Variants of a minibinder against a Nonomuraea anti-sigma factor antagonist

The target was an anti-sigma factor antagonist from Nonomuraea.

Target sequence: MQRGDSDALVRLTGDLDKLTAPLLKDALVRLFTEGRVAVVIDVAELDFCDSSGLWVLVEHQRRVSAHAGSLGIVNVHGVLQRVLDVTGLKAAFDRVVPAEL

Starting binder sequence: RPPFTWEPPYLLMFSRNLYKKLVEEVKNNPFSPKAVAIAKKELSIILSKIEETEKKVEAGDESEEVKEEAHNVFLEIAALALWILNQIAKNQ

Structure prediction before any mutation:
């Protein structure tokens, strides 16, 4: 049971795109305003991610890093893994963990 | 290679290096002529934004406006990277 100042886990399923990215942004901003600045995003069941989704993740990492927080992404696979590898963006996040095969 | 930071000189250097990688990805990975045209147009626009922001940073502008501009340029090219890589994946 979390006590409001512990790390937060956010699990993503389905698609992270223009329709759903605002929902993730709202959830992350809510955690931030509650003082929960250490966040882990679990993408094991994420089927698709586009630029809208990537922007939410990168913007939130910038937000929490400015406030002694952290943003990790676990179970990374698919196109998101390819993008993070090719661009070097995995270095921007506090932790990026590939999915197990 | 230096660690990632959110400081404008690093973001612009990162963005310019990513621009160069994406030009190579478009050149070396065939996908539809229409998608190639879109990618080339978007890359040209982003390069102009990188260059404009670089001029301000080189002139010593440390305003929050320029910091946000560098951040936004970085986000735009990262988003374009995702789009380009998705196009390449569709063609495989």
């Amino acid at each position: 049971m979390q006590r409001g100042d512990s790390d937060a886990l956010v699990r993503l399923t389905g698609d992270l795109d223009k329709l759903t990215a605002p929902l993730l942004k709202d959830a992350l901003v809510r955690l931030f305003t509650e003082g929960r600045v250490a966040v882990v995003i679990d993408v094991a069941e994420l089927d698709f991610c586009d630029s809208s989704g990537l922007w939410v993740l990168v913007e939130h990492q910038r937000r929490v890093s400015a406030h002694a927080g952290s943003l990790g992404i676990v179970n990374v696979h698919g196109v998101l893994q390819r993008v993070l590898d090719v661009t070097g963006l995995k270095a921007a996040f506090d932790r990026v963990v590939p999915a197990e095969l | 290679r230096p660690p990632f930071t959110w400081e404008p000189p690093y973001l612009l250097m990162f963005s310019r290096n990513l621009y160069k990688k994406l030009v190579e990805e478009v050149k070396n990975n065939p996908f539809s002529p229409k998608a190639v045209a879109i990618a080339k147009k978007e890359l040209s626009i982003i390069l102009s934004k990188i260059e404009e922001t670089e001029k301000k940073v080189e002139a010593g502008d440390e305003s929050e406006e320029v910091k946000e501009e560098a951040h936004n340029v970085f986000l735009e090219i990262a988003a374009l990277a995702l789009w380009i890589l998705n196009q390449i994946a569709k063609n495989q």

Every structure, and every gain, loss or lack of change in affinity, was estimated by computation rather than measured.

1. The first design carried Leu18Tyr/Leu85Lys. In the starting binder, Leu18 in helix 1 lay against target Thr87, and Leu85 in helix 3 against target Val83 and Val86. Predicted affinity fell sharply. No reliable binding arrangement emerged. A charge beside two valines or a bulky ring at position 18 could have been responsible, but the replacements were not tested separately.

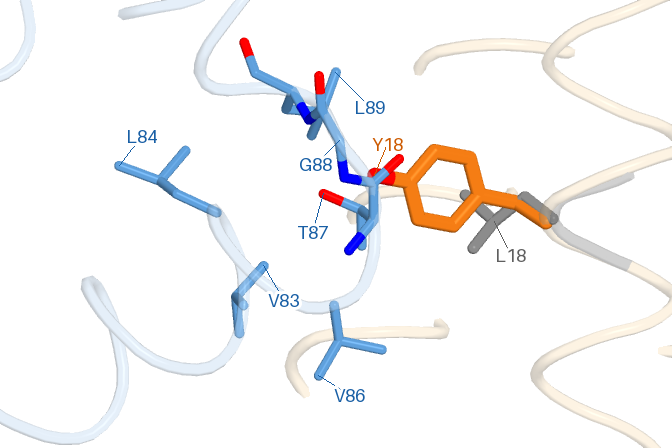
Leu18Tyr overlaid on the earlier pose near target Val86, Thr87 and Gly88, with the old side chain gray, the new one orange and target residues blue. Only one of the repeated predictions is pictured each time, with dashes for its possible hydrogen bonds; the text counts only contacts that most of the models share.

2. Phe4Met replaced a binder loop residue that rested on target Ala91 and Ala92. This design was predicted to bind worse than the start, which remained the running best. Its placement on the target was uncertain. The small alanine side chains probably offered a surface better covered by a flat ring than by flexible methionine.

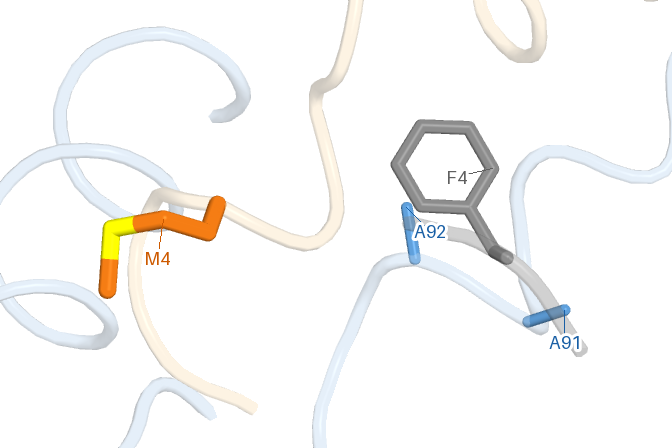
Phe4Met overlaid on the earlier pose, beside target Ala91 and Ala92.

3. Glu68Asn/Leu82Phe altered helix 3, where Glu68 formed a salt bridge with target Arg62 and Leu82 touched target Asp50, Ser51, Leu54 and Val83. Predicted affinity was essentially unchanged, and neither replacement was kept. Phe82 additionally reached target Cys49, Val79 and Leu80, while Asn68 made no stable contact. The site apparently had room for a larger hydrophobic group, although a gain there could have offset the lost salt bridge.

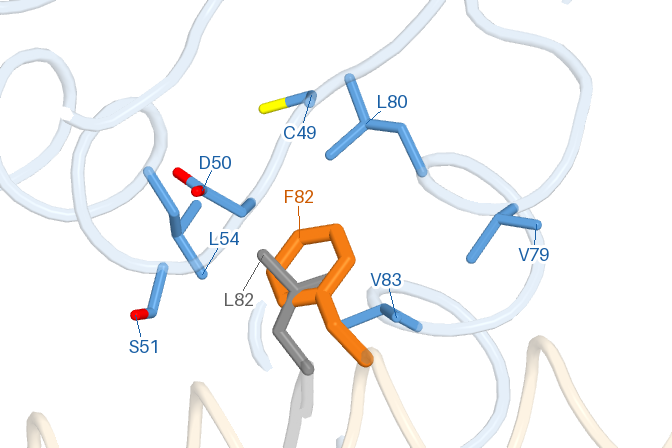
Leu82Phe among target Cys49, Asp50, Ser51, Leu54, Val79, Leu80 and Val83.

4. Leu18Thr shortened the helix 1 side chain that contacted target Thr87. Predicted affinity rose substantially, and the design became the running best. Thr18 touched target Val86 and Thr87 and hydrogen-bonded to the Val86 backbone. Binder Lys21 gained packing against target Val86, and binder Asn86 against target Phe48 and Val79, although some contacts were lost, including the salt bridge to target Arg62. The smaller residue may have let the binder settle more favorably.

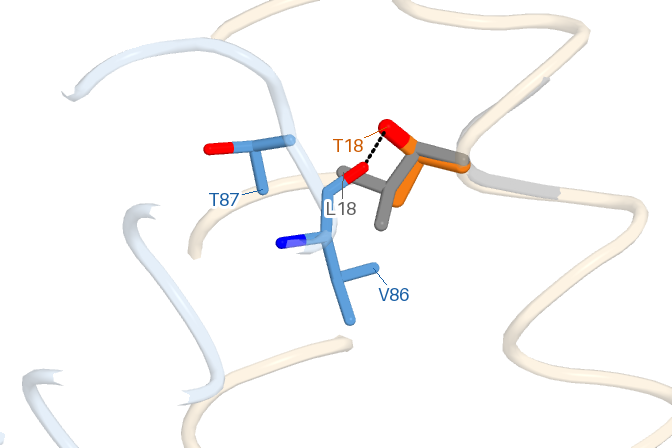
Leu18Thr beside target Val86 and Thr87, with the earlier binder overlaid on the new pose.

5. His71Ser/Ile88Gln was built on the Thr18 design. Both positions lay in helix 3, where His71 grazed target Arg62 and Ile88 had no consistent partner. The design was predicted to bind about as well as the running best and was set aside. Ser71 remained marginal, and Gln88 hydrogen-bonded to target Arg82. Such a peripheral bond may have added little because water competes for both partners.

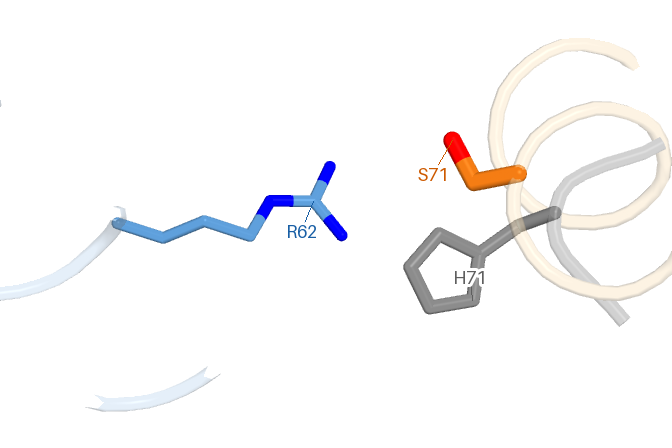
His71Ser next to target Arg62.

6. Leu82Lys changed the helix 3 leucine that now sat among target Cys49, Asp50, Leu54 and Val83. A large fall in predicted affinity followed. The complex could not be modelled with confidence. Despite the nearby aspartate, burying a charge against the target's leucine and valine was probably too costly.

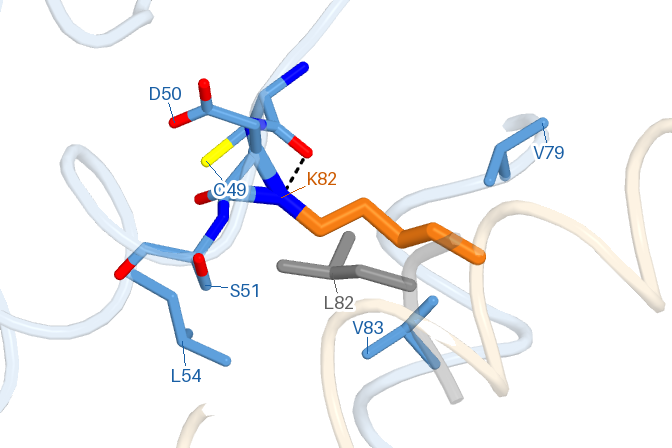
Leu82Lys with target Cys49, Asp50, Leu54 and Val83.

7. Leu82Met/Asn86Ile replaced the same leucine together with binder Asn86, which touched target Phe48 and Val79 and hydrogen-bonded to the backbone of target Cys49. The pair was predicted to bind worse than the running best. Met82 retained the leucine's partners and added target Ser51, while Ile86 lay against target Phe48 and Asp50. Isoleucine's side chain could not make the hydrogen bond, a plausible cause, though methionine's flexibility may also have contributed.

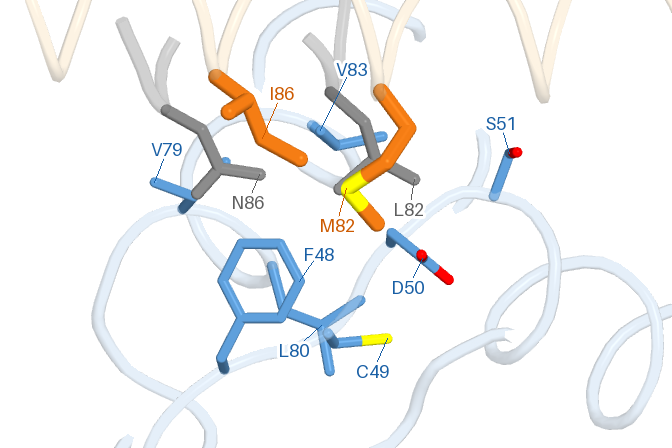
Leu82Met/Asn86Ile near target Phe48, Cys49, Asp50, Ser51, Val79 and Val83.

8. Phe14Tyr/Ala81Pro involved two lightly engaged residues: Phe14 in helix 1 brushed target Thr87, and Ala81 in helix 3 brushed target Val83 and Thr87. Predicted affinity fell steeply. Tyr14 hydrogen-bonded to the target Thr87 backbone and Pro81 packed more closely, but binder Thr18 and Asn86 lost their bonds to the target backbone. Proline lacks the amide hydrogen that a helix needs and may have distorted helix 3, although its effect was not isolated.

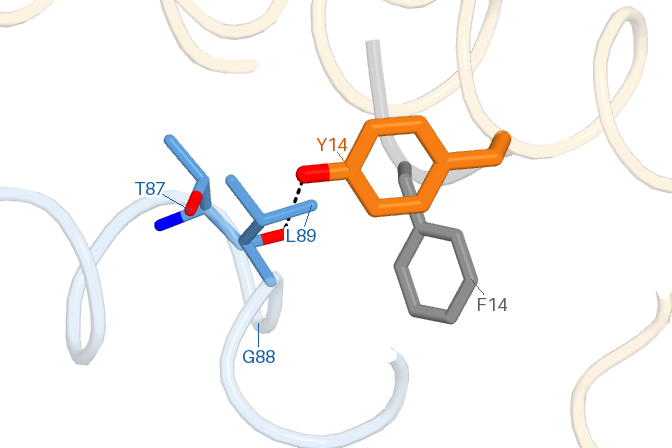
Phe14Tyr beside target Thr87, Gly88 and Leu89.

9. Ala78Val/Ala79Ile enlarged adjacent helix 3 residues. Ala78 had made glancing contact with target Leu54, Val83, Thr87 and Leu89, and Ala79 had rested on target Trp55. The design was predicted to bind much worse. Val78 pressed against target Leu54, Thr87 and Leu89, and Ile79 met target Ser51, while binder Thr18 and Asn86 again lost their hydrogen bonds. Added bulk may have wedged the helix away from its seat, and both beta-branched residues favor helices less than alanine does.

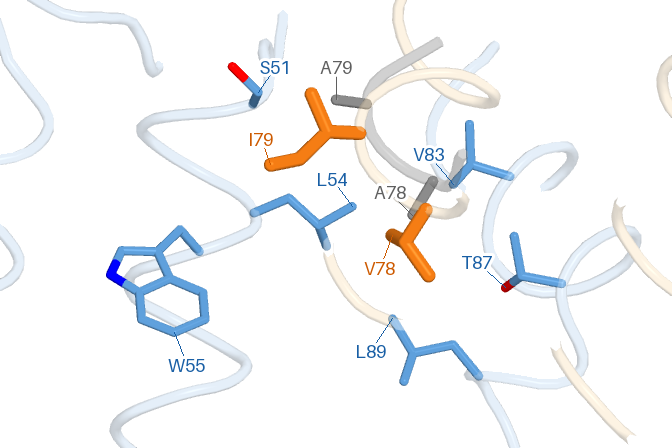
Ala78Val/Ala79Ile facing target Ser51, Leu54, Trp55, Thr87 and Leu89.

10. Phe4Ile/Leu22Phe altered the loop residue covering target Ala91 and Ala92, along with a helix 1 leucine that had no persistent target contact. Predicted affinity fell far below that of the running best. No dependable pose was obtained. Loss of the ring was a likely contributor, as with Phe4Met, but Phe22 could have added its own penalty.

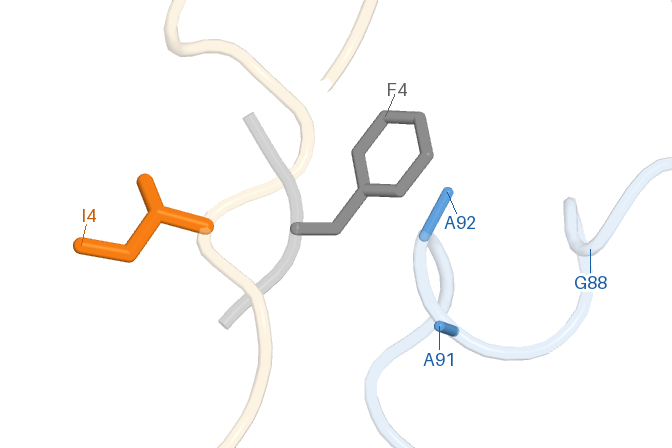
Phe4Ile near target Gly88, Ala91 and Ala92.

11. Leu75Asp replaced the helix 3 residue lying against target Trp55. With this single replacement, the binder was predicted to bind far worse. Its contacts could not be assigned reliably. A short, charged side chain would cover the tryptophan poorly and be costly to strip of water, which probably explained the result.

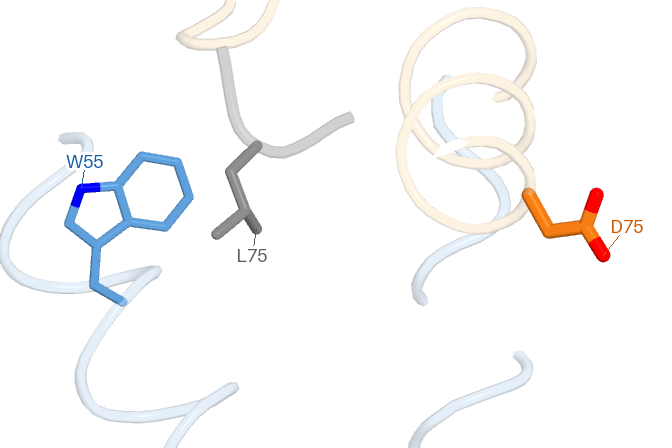
Leu75Asp overlaid on the earlier pose, beside target Trp55.

12. His71Val/Leu85Phe changed two helix 3 residues. His71 only skimmed target Arg62, whereas Leu85 contacted target Arg82 and Val83. Predicted affinity rose, and both replacements joined Thr18 in the running best. Val71 packed against target Arg62, and Phe85 spanned target Val79, Arg82, Val83 and Val86. Broader nonpolar contact at either position could have accounted for the gain. Binder Thr18 lost its hydrogen bond here too, suggesting that this bond was dispensable.

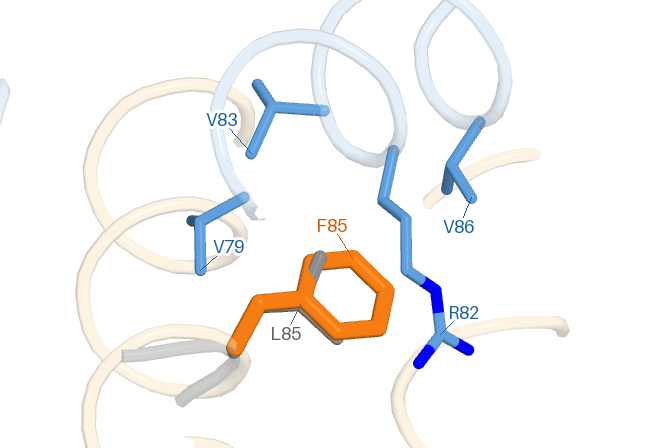
Leu85Phe against target Val79, Arg82, Val83 and Val86.

13. Phe4Trp/Leu82Pro exchanged the loop ring on target Ala91 and Ala92 and the helix 3 leucine among target Cys49, Asp50, Leu54 and Val83. The design was predicted to bind worse than the new running best. Trp4 extended to target Gly88 and Leu89, but Pro82 kept only target Asp50 and Val83. An underfilled site and a strained helix were plausible causes, leaving the effect of tryptophan unresolved.

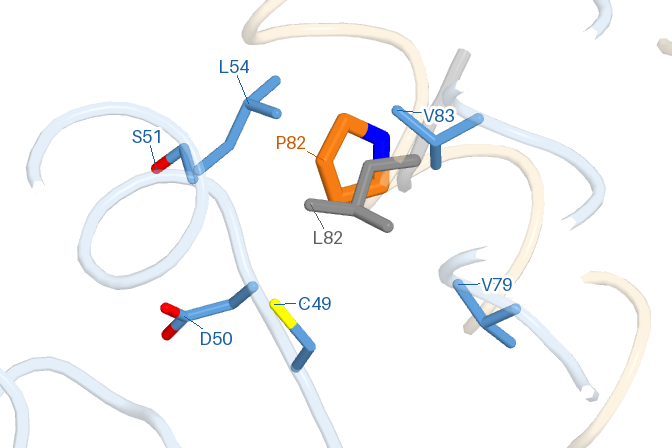
Leu82Pro with target Cys49, Asp50, Leu54 and Val83.

14. Phe74Asn replaced a helix 3 ring that lay on target Leu89. Predicted affinity fell. Asn74 made only faint contact with target Thr87 and Leu89, and binder Trp6 traded target Val58 and Gln61 for Leu89 and Ala92. The small polar amide probably could not supply the hydrophobic cover that the ring had provided.

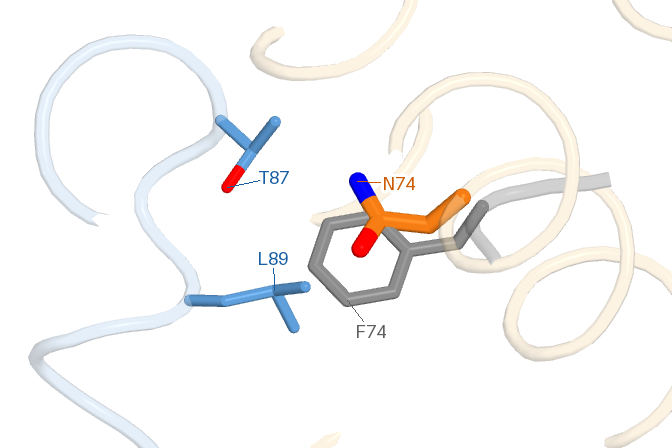
Phe74Asn beside target Thr87 and Leu89.

15. Leu75Ile moved the branch point of the helix 3 side chain that now touched target Trp55 and Val58. Predicted affinity held about level, and leucine was retained. Ile75 kept both partners and added target Leu89. Taken with Leu75Asp, this suggested that hydrophobic character mattered more here than exact shape.

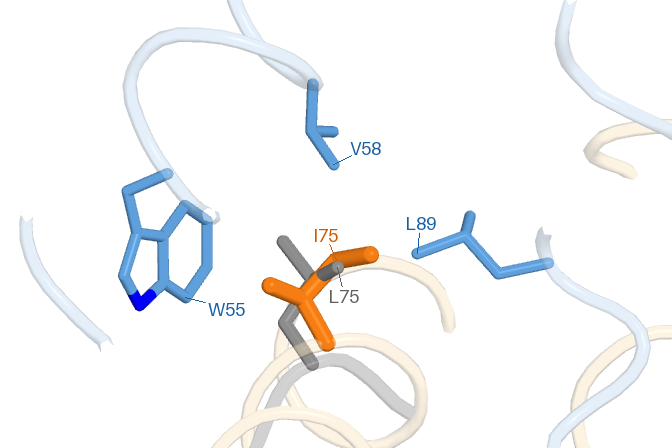
Leu75Ile among target Trp55, Val58 and Leu89.

16. Phe14Leu/Ala79Gly reduced two side chains: Phe14 in helix 1 rested on target Gly88, and Ala79 in helix 3 lightly touched target Ser51 and Leu54. The design was predicted to bind better, and both replacements were kept. Leu14 only grazed target Thr87, and Gly79 kept the alanine's slight contacts. Elsewhere, binder Trp6 reached target Ala92, binder Phe74 reached target Thr87, and binder Glu68 regained its salt bridge with target Arg62. The new residues' own contacts did not explain the gain, though less bulk may have let their neighbors fit more closely.

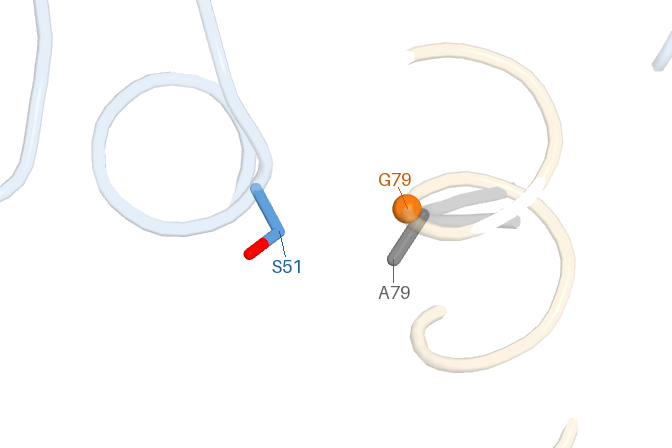
Ala79Gly next to target Ser51.

The best design overall carried Phe14Leu/Leu18Thr/His71Val/Ala79Gly/Leu85Phe. It was predicted to bind far better than the start, and its interface was modelled with confidence.

Final binder sequence: RPPFTWEPPYLLMLSRNTYKKLVEEVKNNPFSPKAVAIAKKELSIILSKIEETEKKVEAGDESEEVKEEAVNVFLEIAGLALWIFNQIAKNQ

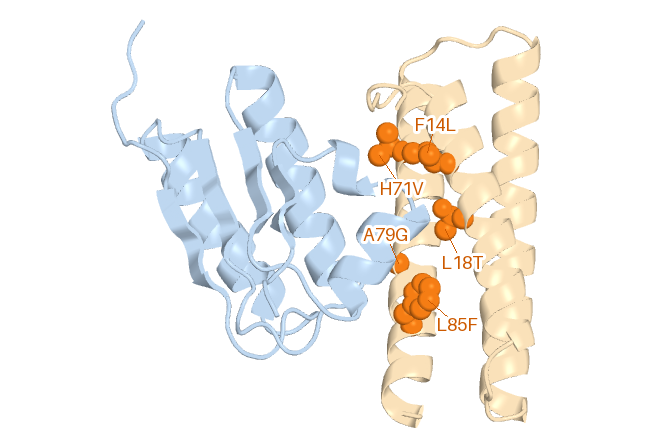
The whole final complex, with the target pale blue, the binder pale orange and side chains that differ from the start as orange spheres.

The predictions favored a largely hydrophobic face on binder helix 3. It comprised Phe74 on target Leu89, leucine or isoleucine at 75 on target Trp55 and Val58, and leucine, or possibly phenylalanine, at 82 beside target Leu54 and Val83. Binder Val71 on target Arg62 and binder Phe85 across target Val79, Val83 and Val86 were favored as a pair. In the binder loop, phenylalanine was preferred at 4 over target Ala91 and Ala92, while Trp6, never varied, covered target Val58 and Arg62. Polar contacts completed the modelled interface: binder Lys21 and Asn86 hydrogen-bonded to the target backbone, and binder Glu25 and Glu68 paired with target Arg82 and Arg62, respectively.

Elsewhere the predictions favored modest size, most clearly threonine at binder position 18, and jointly leucine at 14 and glycine at 79. They disfavored aspartate at 75, lysine at 82 and a small polar residue at 74. Less directly, since the evidence came from paired replacements, they argued against lysine at 85, prolines within helix 3, branched bulk at 78 and 79, and giving up the hydrogen bond of binder Asn86.